Interviewer: What is the starting design, and how does it sit?

Designer: It is a nanobody against an Activator of Hsp90 ATPase-like protein from Bacteroidota. All structures and binding effects here are predictions from modelled interfaces, not measurements.

Interviewer: The target sequence is METETKNYTFSFESSQTPQTIFETLIDVRKWWVGLFDEDIQGNSDILYEEFTFRAGDGIHYSRQQLNDLIHNQKVFWKVTESYHSFIEKTDEWTNTKFGFEISKEGDKSKVTFTHYGLVPKFECYNDCSSAWTQYLEILAEKLK

The starting nanobody, numbered sequentially rather than by an antibody scheme, is EVQLVESGGGLVQAGGSLRLSCVASGIDLSDNITAWYRQPPGNERDWVATIGTLFTVEADSVKGRFTVSRDNAKNTLYLQMNSLEPEDTATYYCWDMNDSIWGQGTLVTVSS

Structure prediction before any mutation:
């Protein structure tokens, strides 16, 4: 597999039930917060509804729609609009998608986050991947 | 040993300025997201400012007055604080996101 085209991904194990994990993941206010003055408006947890995310007074703005949902197993949002003020291709997140898959591994669950389309050639990749990793490490600790 | 060491705190009159420094050792800050937080007496820790590889951003409460910067050659994070108000009194901490490491803090007291 070519690493230059690999989508951003992060995995962790959880001793929580798939239901508890899923209920946490589908509500982005429970995990996509705490690093900046994030402002989230709308609904992340209703199929085909949208929410917006704004960080750092608008250095990152994006709009997401919940498009792919399997109860207790899978939750993905499609980015329908985006703006990163600090790069030349300000809308590069648009039409990408990100979310989680939950699978059983023995007595625990494996939770895998993937941002399909977020690849190393994106202008924001270093900053975006660092921020994703920090949010997700905090989430992993919360669900351990 | 990995350390973040803040300095530059002290007593200053309202309207004054201070420059805080955070020197890193054992890690390289140049490709990291790093930040300043502050904890006012008796309160929770509040976000102040963040610098990444391509951006800086300051909290609304300090925007226009505080500026975050980084000198990669010196492996040092800075917070320039201007037009200080008594409400800015707090212990200021630097934080490295990539390594999840906090400094020890430096106290800033702003007198009226």
């Amino acid at each position: 597999m070519e690493t230059e085209t690999k989508n951003y991904t992060f995995s962790f194990e959880s001793s929580q039930t798939p239901q508890t994990i899923f209920e946490t993941l589908i509500d982005v206010r429970k995990w996509w917060v705490g690093l900046f003055d994030e402002d989230i408006q709308g609904n992340s947890d209703i199929l085909y509804e949208e929410f917006t995310f704004r960080a750092g007074d608008g250095i990152h703005y994006s709009r997401q729609q919940l498009n792919d949902l399997i109860h207790n197993q899978k939750v993905f949002w499609k980015v329908t609009e985006s703006y990163h003020s600090f790069i030349e291709k300000t809308d590069e997140w648009t039409n990408t998608k990100f979310g989680f898959e939950i699978s059983k591994e023995g007595d625990k669950s494996k939770v895998t986050f993937t941002h399909y389309g977020l690849v190393p050639k994106f202008e924001c990749y270093n900053d975006c991947s660092s921020a994703w990793t920090q949010y997700l490490e905090i989430l992993a600790e919360k669900l351990k | 040993e990995v350390q973040l060491v803040e300095s530059g705190g002290g007593l200053v009159q309202a309207g004054g300025s201070l420059r805080l420094s955070c020197v890193a050792s054992g890690i390289d800050l140049s490709d990291n997201i790093t930040a300043w937080y502050r904890q006012p007496p008796g309160n929770e820790r509040d976000w102040v400012a963040t610098i990444g590889t391509l951006f800086t951003v300051e909290a609304d409460s300090v925007k226009g007055r505080f500026t975050v910067s980084r000198d990669n050659a010196k492996n040092t994070l800075y917070l320039q604080m201007n037009s200080l108000e008594p409400e800015d009194t707090a212990t200021y901490y630097c934080w490295d996101m990539n390594d999840s490491i906090w400094g020890q803090g430096t106290l800033v007291t702003v007198s009226s």

Where do they meet?

Designer: The binder's CDR2 lies against the target's loop residues F36, I59 and F86 and hydrogen-bonds to its helical D127. CDR3 reaches target L35, S130 and Q134. In the framework, Y37 hydrogen-bonds to the target's L35 backbone, W47 rests on its F36 and D37, and K63 forms a salt bridge with its D57.

Interviewer: If the first trial introduces I33K, T50F and S100N, should we expect improvement?

Designer: No, expect a steep decline. In the starting design, CDR1's I33 touches target D127 and S130, CDR2's T50 meets target F36, and CDR3's S100 hydrogen-bonds to target Q134. The variant cannot be placed reliably, so no swap can be singled out.

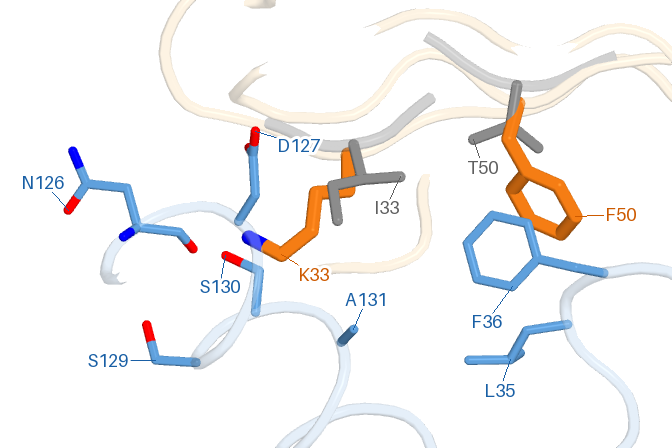
I33K and T50F overlaid on the earlier pose near target F36, D127 and S130, with old side chains gray, new ones orange and target residues blue. The close-ups each come from a single predicted structure, whose polar contacts are dashed; some don't hold up in repeat predictions, and the text doesn't count them.

Interviewer: Are L54I and T56D, in CDR2, likely to harm binding?

Designer: Yes, likely very harmful. Binder L54 leans on target F86 and bonds to D127 through its backbone, while T56 only grazes target I59. No dependable pose emerges. Isoleucine's branching might strain the loop, or aspartate might suit this acidic neighborhood poorly.

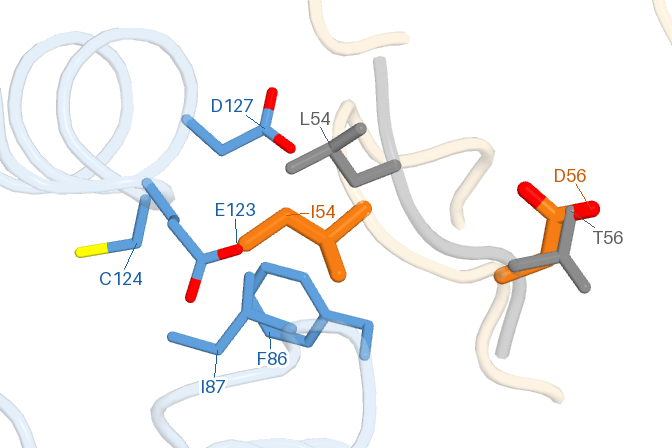
L54I and T56D overlaid on the earlier pose near target F86 and D127.

Interviewer: Do T50N, L54F and F55L together gain affinity?

Designer: No, predicted affinity falls sharply. These binder positions cover the target's hydrophobic F36, I59 and F86, with F55 touching each. The variant's placement is uncertain, perhaps because moving the aromatic ring and adding an amide spoils that fit.

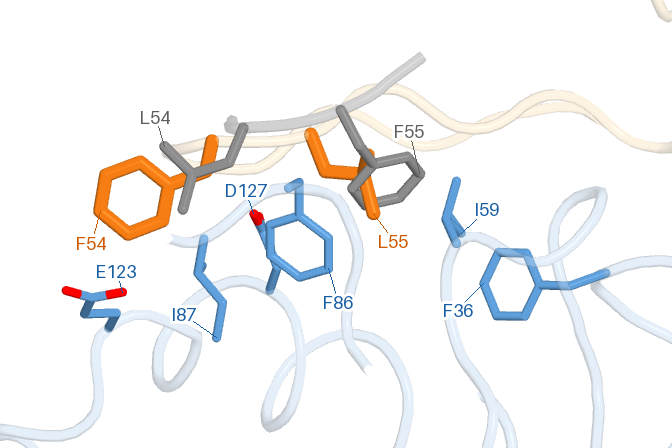
F55L and L54F near target F36, I59 and F86.

Interviewer: Would N98D, in CDR3, tighten or loosen the grip?

Designer: Loosen it, in the prediction. Aspartate keeps asparagine's hydrogen bond to target S130, but binder Y37 loses its bond to the target's L35 backbone. The contacts don't explain that distant loss.

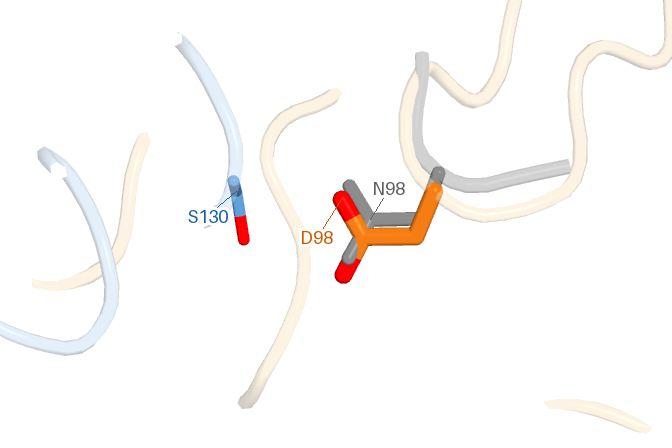
N98D beside target S130.

Interviewer: With T50N, L54Y and A59L, should we expect improvement?

Designer: No, expect a large decline. The binder's contacts with target F36 and F86 both change chemistry, and A59, which just brushes target D37, grows. With no trustworthy pose, the cause stays open.

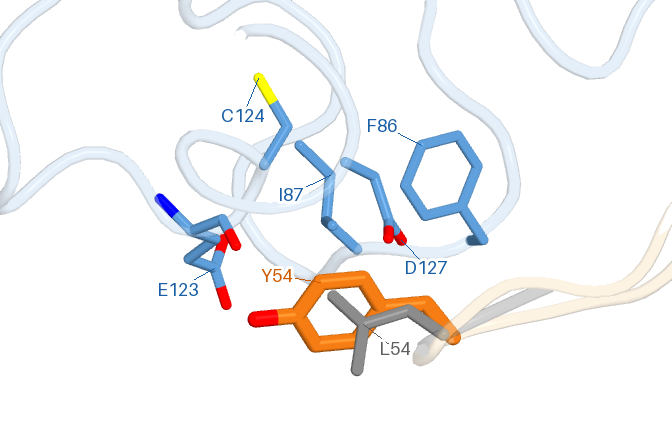
L54Y overlaid on the earlier pose near target F86 and I87.

Interviewer: Is I33M likely to be harmful?

Designer: No, likely beneficial, and it becomes the incumbent, the best design so far. Isoleucine touches target D127 and S130, whereas methionine touches D127 and F36. Its flexible, unbranched chain may reach the aromatic ring more easily. Binder S100 also gains a hydrogen bond to target E137.

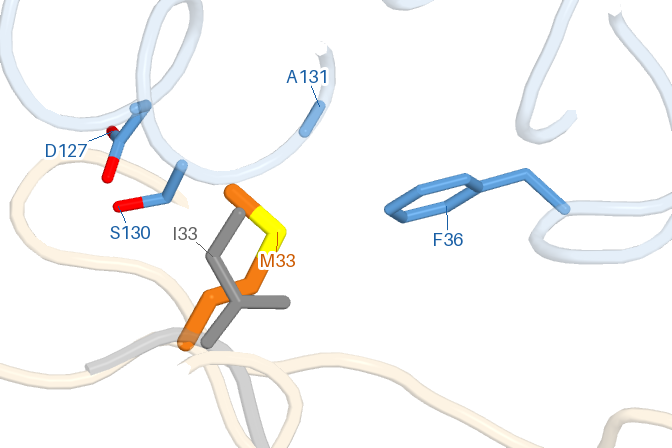
I33M among target F36, D127 and S130.

Interviewer: Do F55V and V57L gain affinity?

Designer: No, they greatly reduce predicted affinity. Binder position 55 still touches target I59, F86 and D127, even adding a backbone bond to D127, and position 57 still meets target G56 and I59. The contacts don't explain the drop, though valine offers much less surface than phenylalanine.

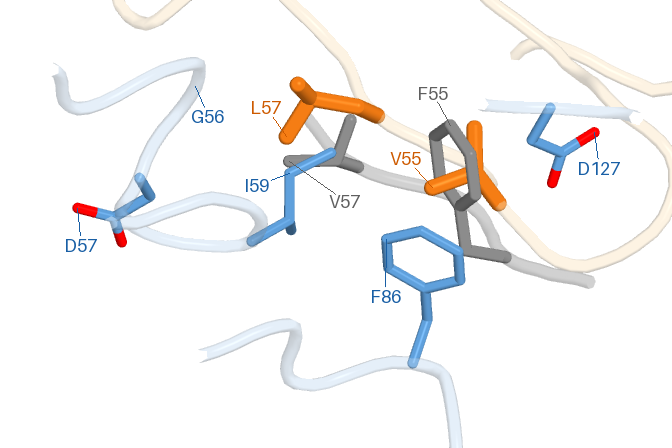
F55V and V57L near target G56, I59 and F86.

Interviewer: Would M33F with E58H tighten or loosen the grip?

Designer: Loosen it considerably, by prediction. Phenylalanine keeps methionine's contacts and adds target S130 and A131, while neither residue at binder position 58 steadily touches the target. Extra contact need not mean a better fit.

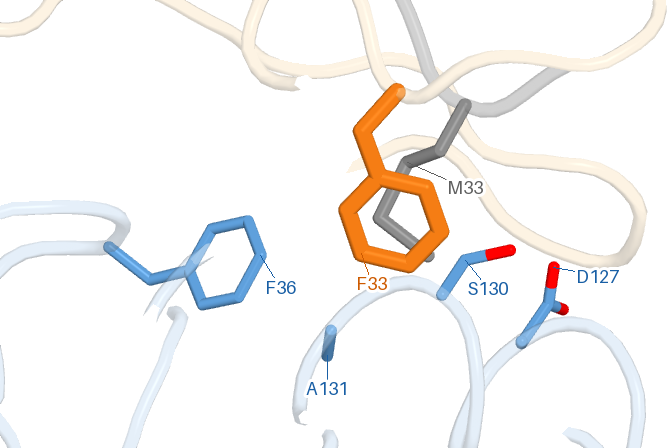
M33F among target F36, D127, S130 and A131.

Interviewer: If we pair M33F with T50L, should we expect improvement?

Designer: No, expect another large decline. Leucine meets target F36 as threonine does, but binder F33 now misses that ring, touching target D127 and A131. Phenylalanine may be too bulky here, though it is never tried alone.

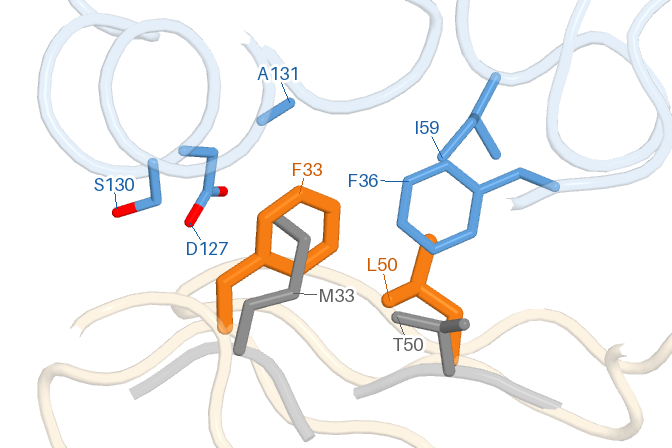
M33F and T50L near target F36, D127 and A131.

Interviewer: Are T53R, N98D and S100N likely to be harmful?

Designer: No, likely beneficial, and all three join the incumbent. Binder T53 already hydrogen-bonds to target D127. Arginine keeps the backbone bond and adds a salt bridge there, plus hydrogen bonds to target S130 and the N126 backbone. Binder D98 also bonds to S130, while N100 gives up serine's bonds to target Q134 and E137. Binder Y37 again loses its bond. Since N98D alone fares worse, arginine plausibly drives the gain, but it isn't isolated.

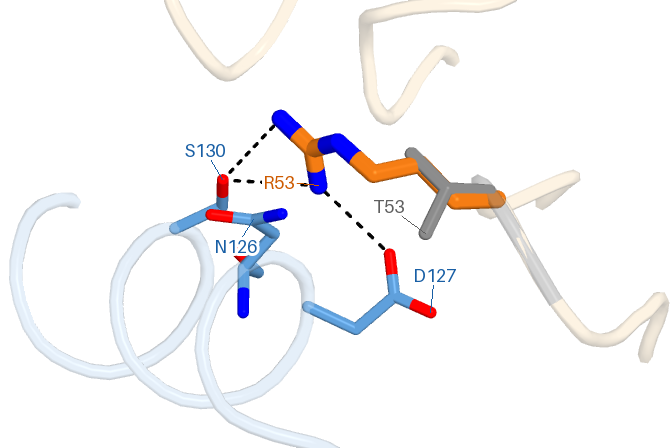
T53R beside target N126, D127 and S130.

Interviewer: Do V57A and M97F gain affinity?

Designer: Yes, predicted affinity improves, and both are carried forward. In CDR3, phenylalanine keeps methionine's contact and backbone bond with target Q134 and adds L35 and F36, natural partners for a hydrophobic ring. Alanine retains target I59 and trades G56 for D57. The binder's Y37 bond returns, and its E58 backbone bonds to target D57. Either swap could contribute.

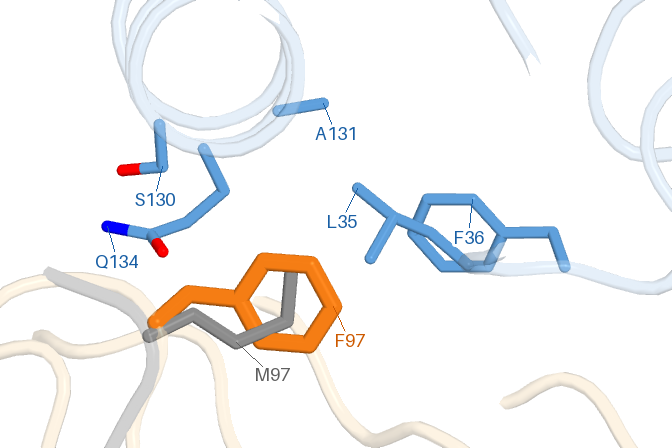
M97F near target L35, F36 and Q134.

Interviewer: Would G52Q and L54K tighten or loosen the grip?

Designer: Loosen it greatly, the prediction says, leaving no credible pose. Binder G52 skims target D127, where a side chain may not fit, and lysine puts a charge where leucine meets the target's F86.

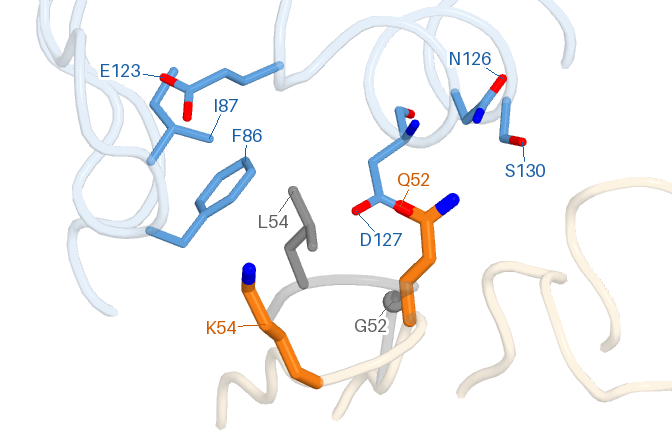
L54K and G52Q overlaid on the earlier pose near target F86 and D127.

Interviewer: With G52Q, L54Y and F55S, should we expect improvement?

Designer: No, expect a severe decline, with the binder's position unresolved. Besides replacing glycine, this changes both hydrophobic side chains facing target F86. Serine could hardly cover what phenylalanine does.

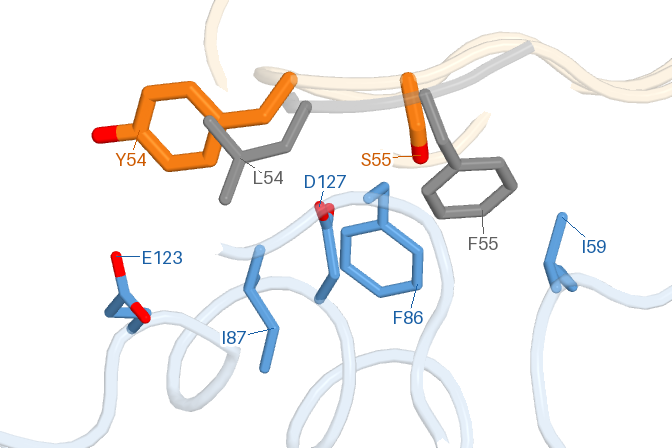
F55S and L54Y overlaid on the earlier pose near target I59 and F86.

Interviewer: Are T56I and E58Y likely to be harmful?

Designer: No, likely beneficial, and both enter the incumbent. Tyrosine keeps the backbone bond to target D57 while removing glutamate's nearby negative charge, plausibly easing repulsion. Binder position 56 stays marginal, and Y37 now also rests against target L35. Neither swap is tested separately.

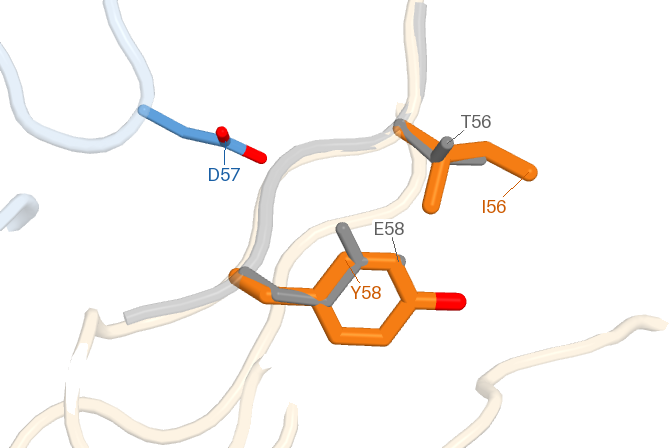
E58Y and T56I beside target D57.

Interviewer: Do T50R and F97W gain affinity?

Designer: No, predicted affinity drops steeply, and no reliable pose remains. Binder T50 and F97 both touch target F36, so larger replacements may crowd it.

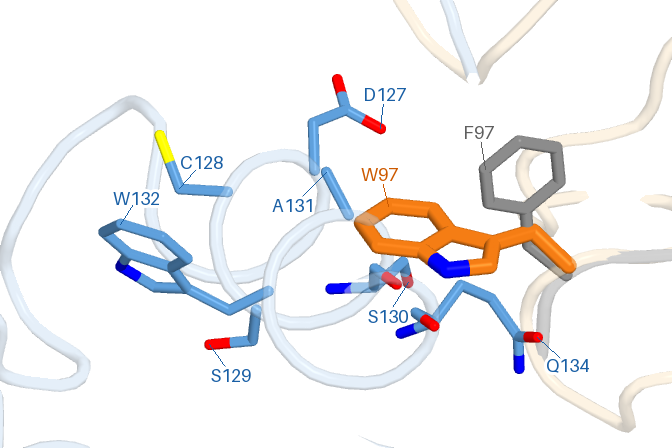
F97W overlaid on the earlier pose near target S130, A131 and Q134.

Interviewer: Would T50N with R53K tighten or loosen the grip?

Designer: Likely loosen it a great deal, with the pose left uncertain. Lysine keeps the charge but may not reproduce arginine's bonds across target N126, D127 and S130. Asparagine against target F36 could equally be responsible.

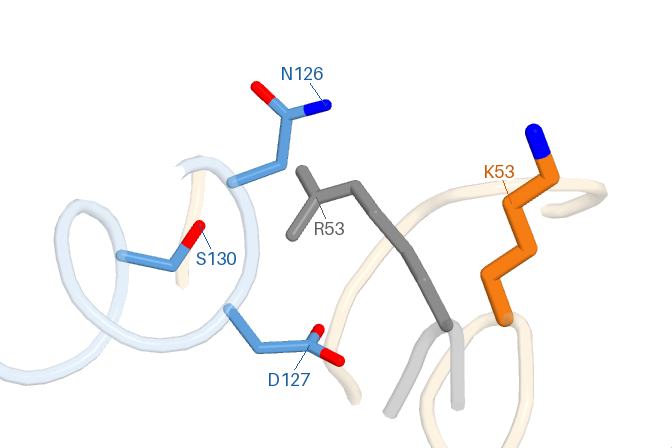
R53K overlaid on the earlier pose near target N126, D127 and S130.

Interviewer: If we introduce F55Q, should we expect improvement?

Designer: No, expect a large decline, with no convincing placement. This lone swap replaces a ring lying against target I59, F86 and D127 with a polar amide. Together with the leucine, valine and serine variants, it suggests this spot needs broad hydrophobic cover.

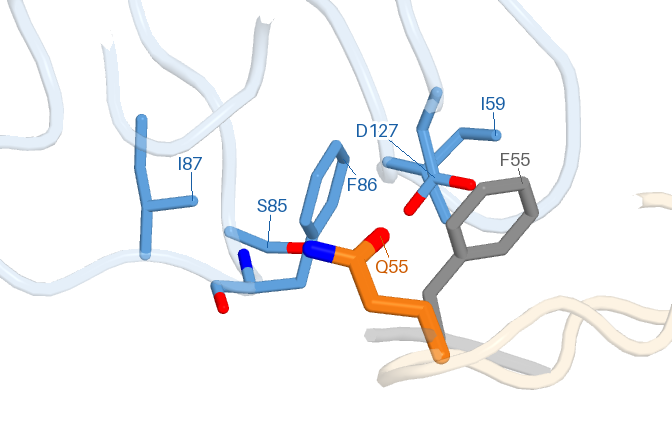
F55Q overlaid on the earlier pose near target I59, F86 and D127.

Interviewer: Are T50S and G52Q likely to be harmful?

Designer: Yes, likely very harmful, and the pose is again unsettled. Serine lacks a methyl group that may help threonine meet target F36, and glutamine adds bulk beside target D127. Their effects can't be separated.

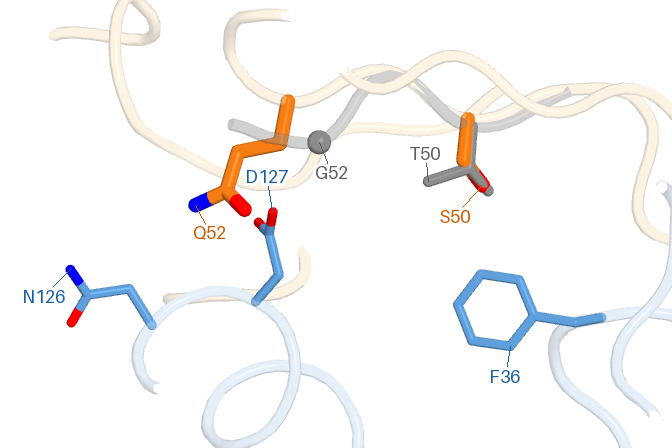
G52Q and T50S overlaid on the earlier pose near target F36, N126 and D127.

Interviewer: Which design comes out best?

Designer: The incumbent carrying I33M, T53R, T56I, V57A, E58Y, M97F, N98D and S100N. It is predicted to bind far better than the start, with a confidently modelled interface.

Its sequence is EVQLVESGGGLVQAGGSLRLSCVASGIDLSDNMTAWYRQPPGNERDWVATIGRLFIAYADSVKGRFTVSRDNAKNTLYLQMNSLEPEDTATYYCWDFDDNIWGQGTLVTVSS

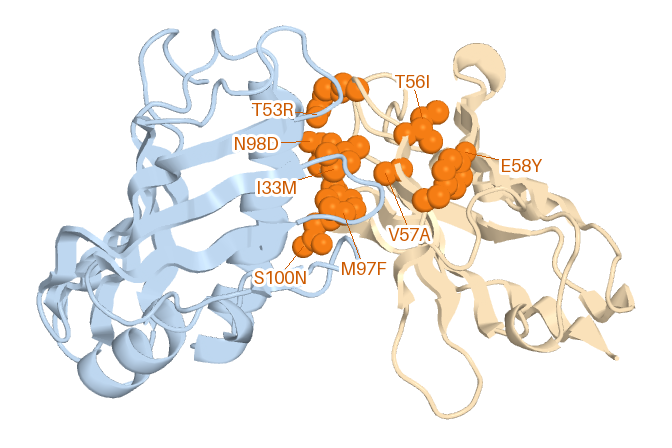
The final complex, with the target pale blue, the binder pale orange and side chains that differ from the start as orange spheres.

Interviewer: So what does this target want from a binder?

Designer: The predictions favor hydrophobic cover for its loops: binder L54 and F55 against target F86, F55 against I59, and F97 against L35 and F36, supported by binder Y37, W47 and W95. At the target's D127 and S130, they favor arginine at binder position 53 and flexible methionine at 33. Near target D57, they favor retaining binder K63 and a neutral residue such as tyrosine at 58.

They disfavor a polar side chain at binder position 55. More tentatively, since these swaps come only in combinations, they argue against shrinking F55, putting phenylalanine at 33, or replacing the binder's T50, G52 or L54.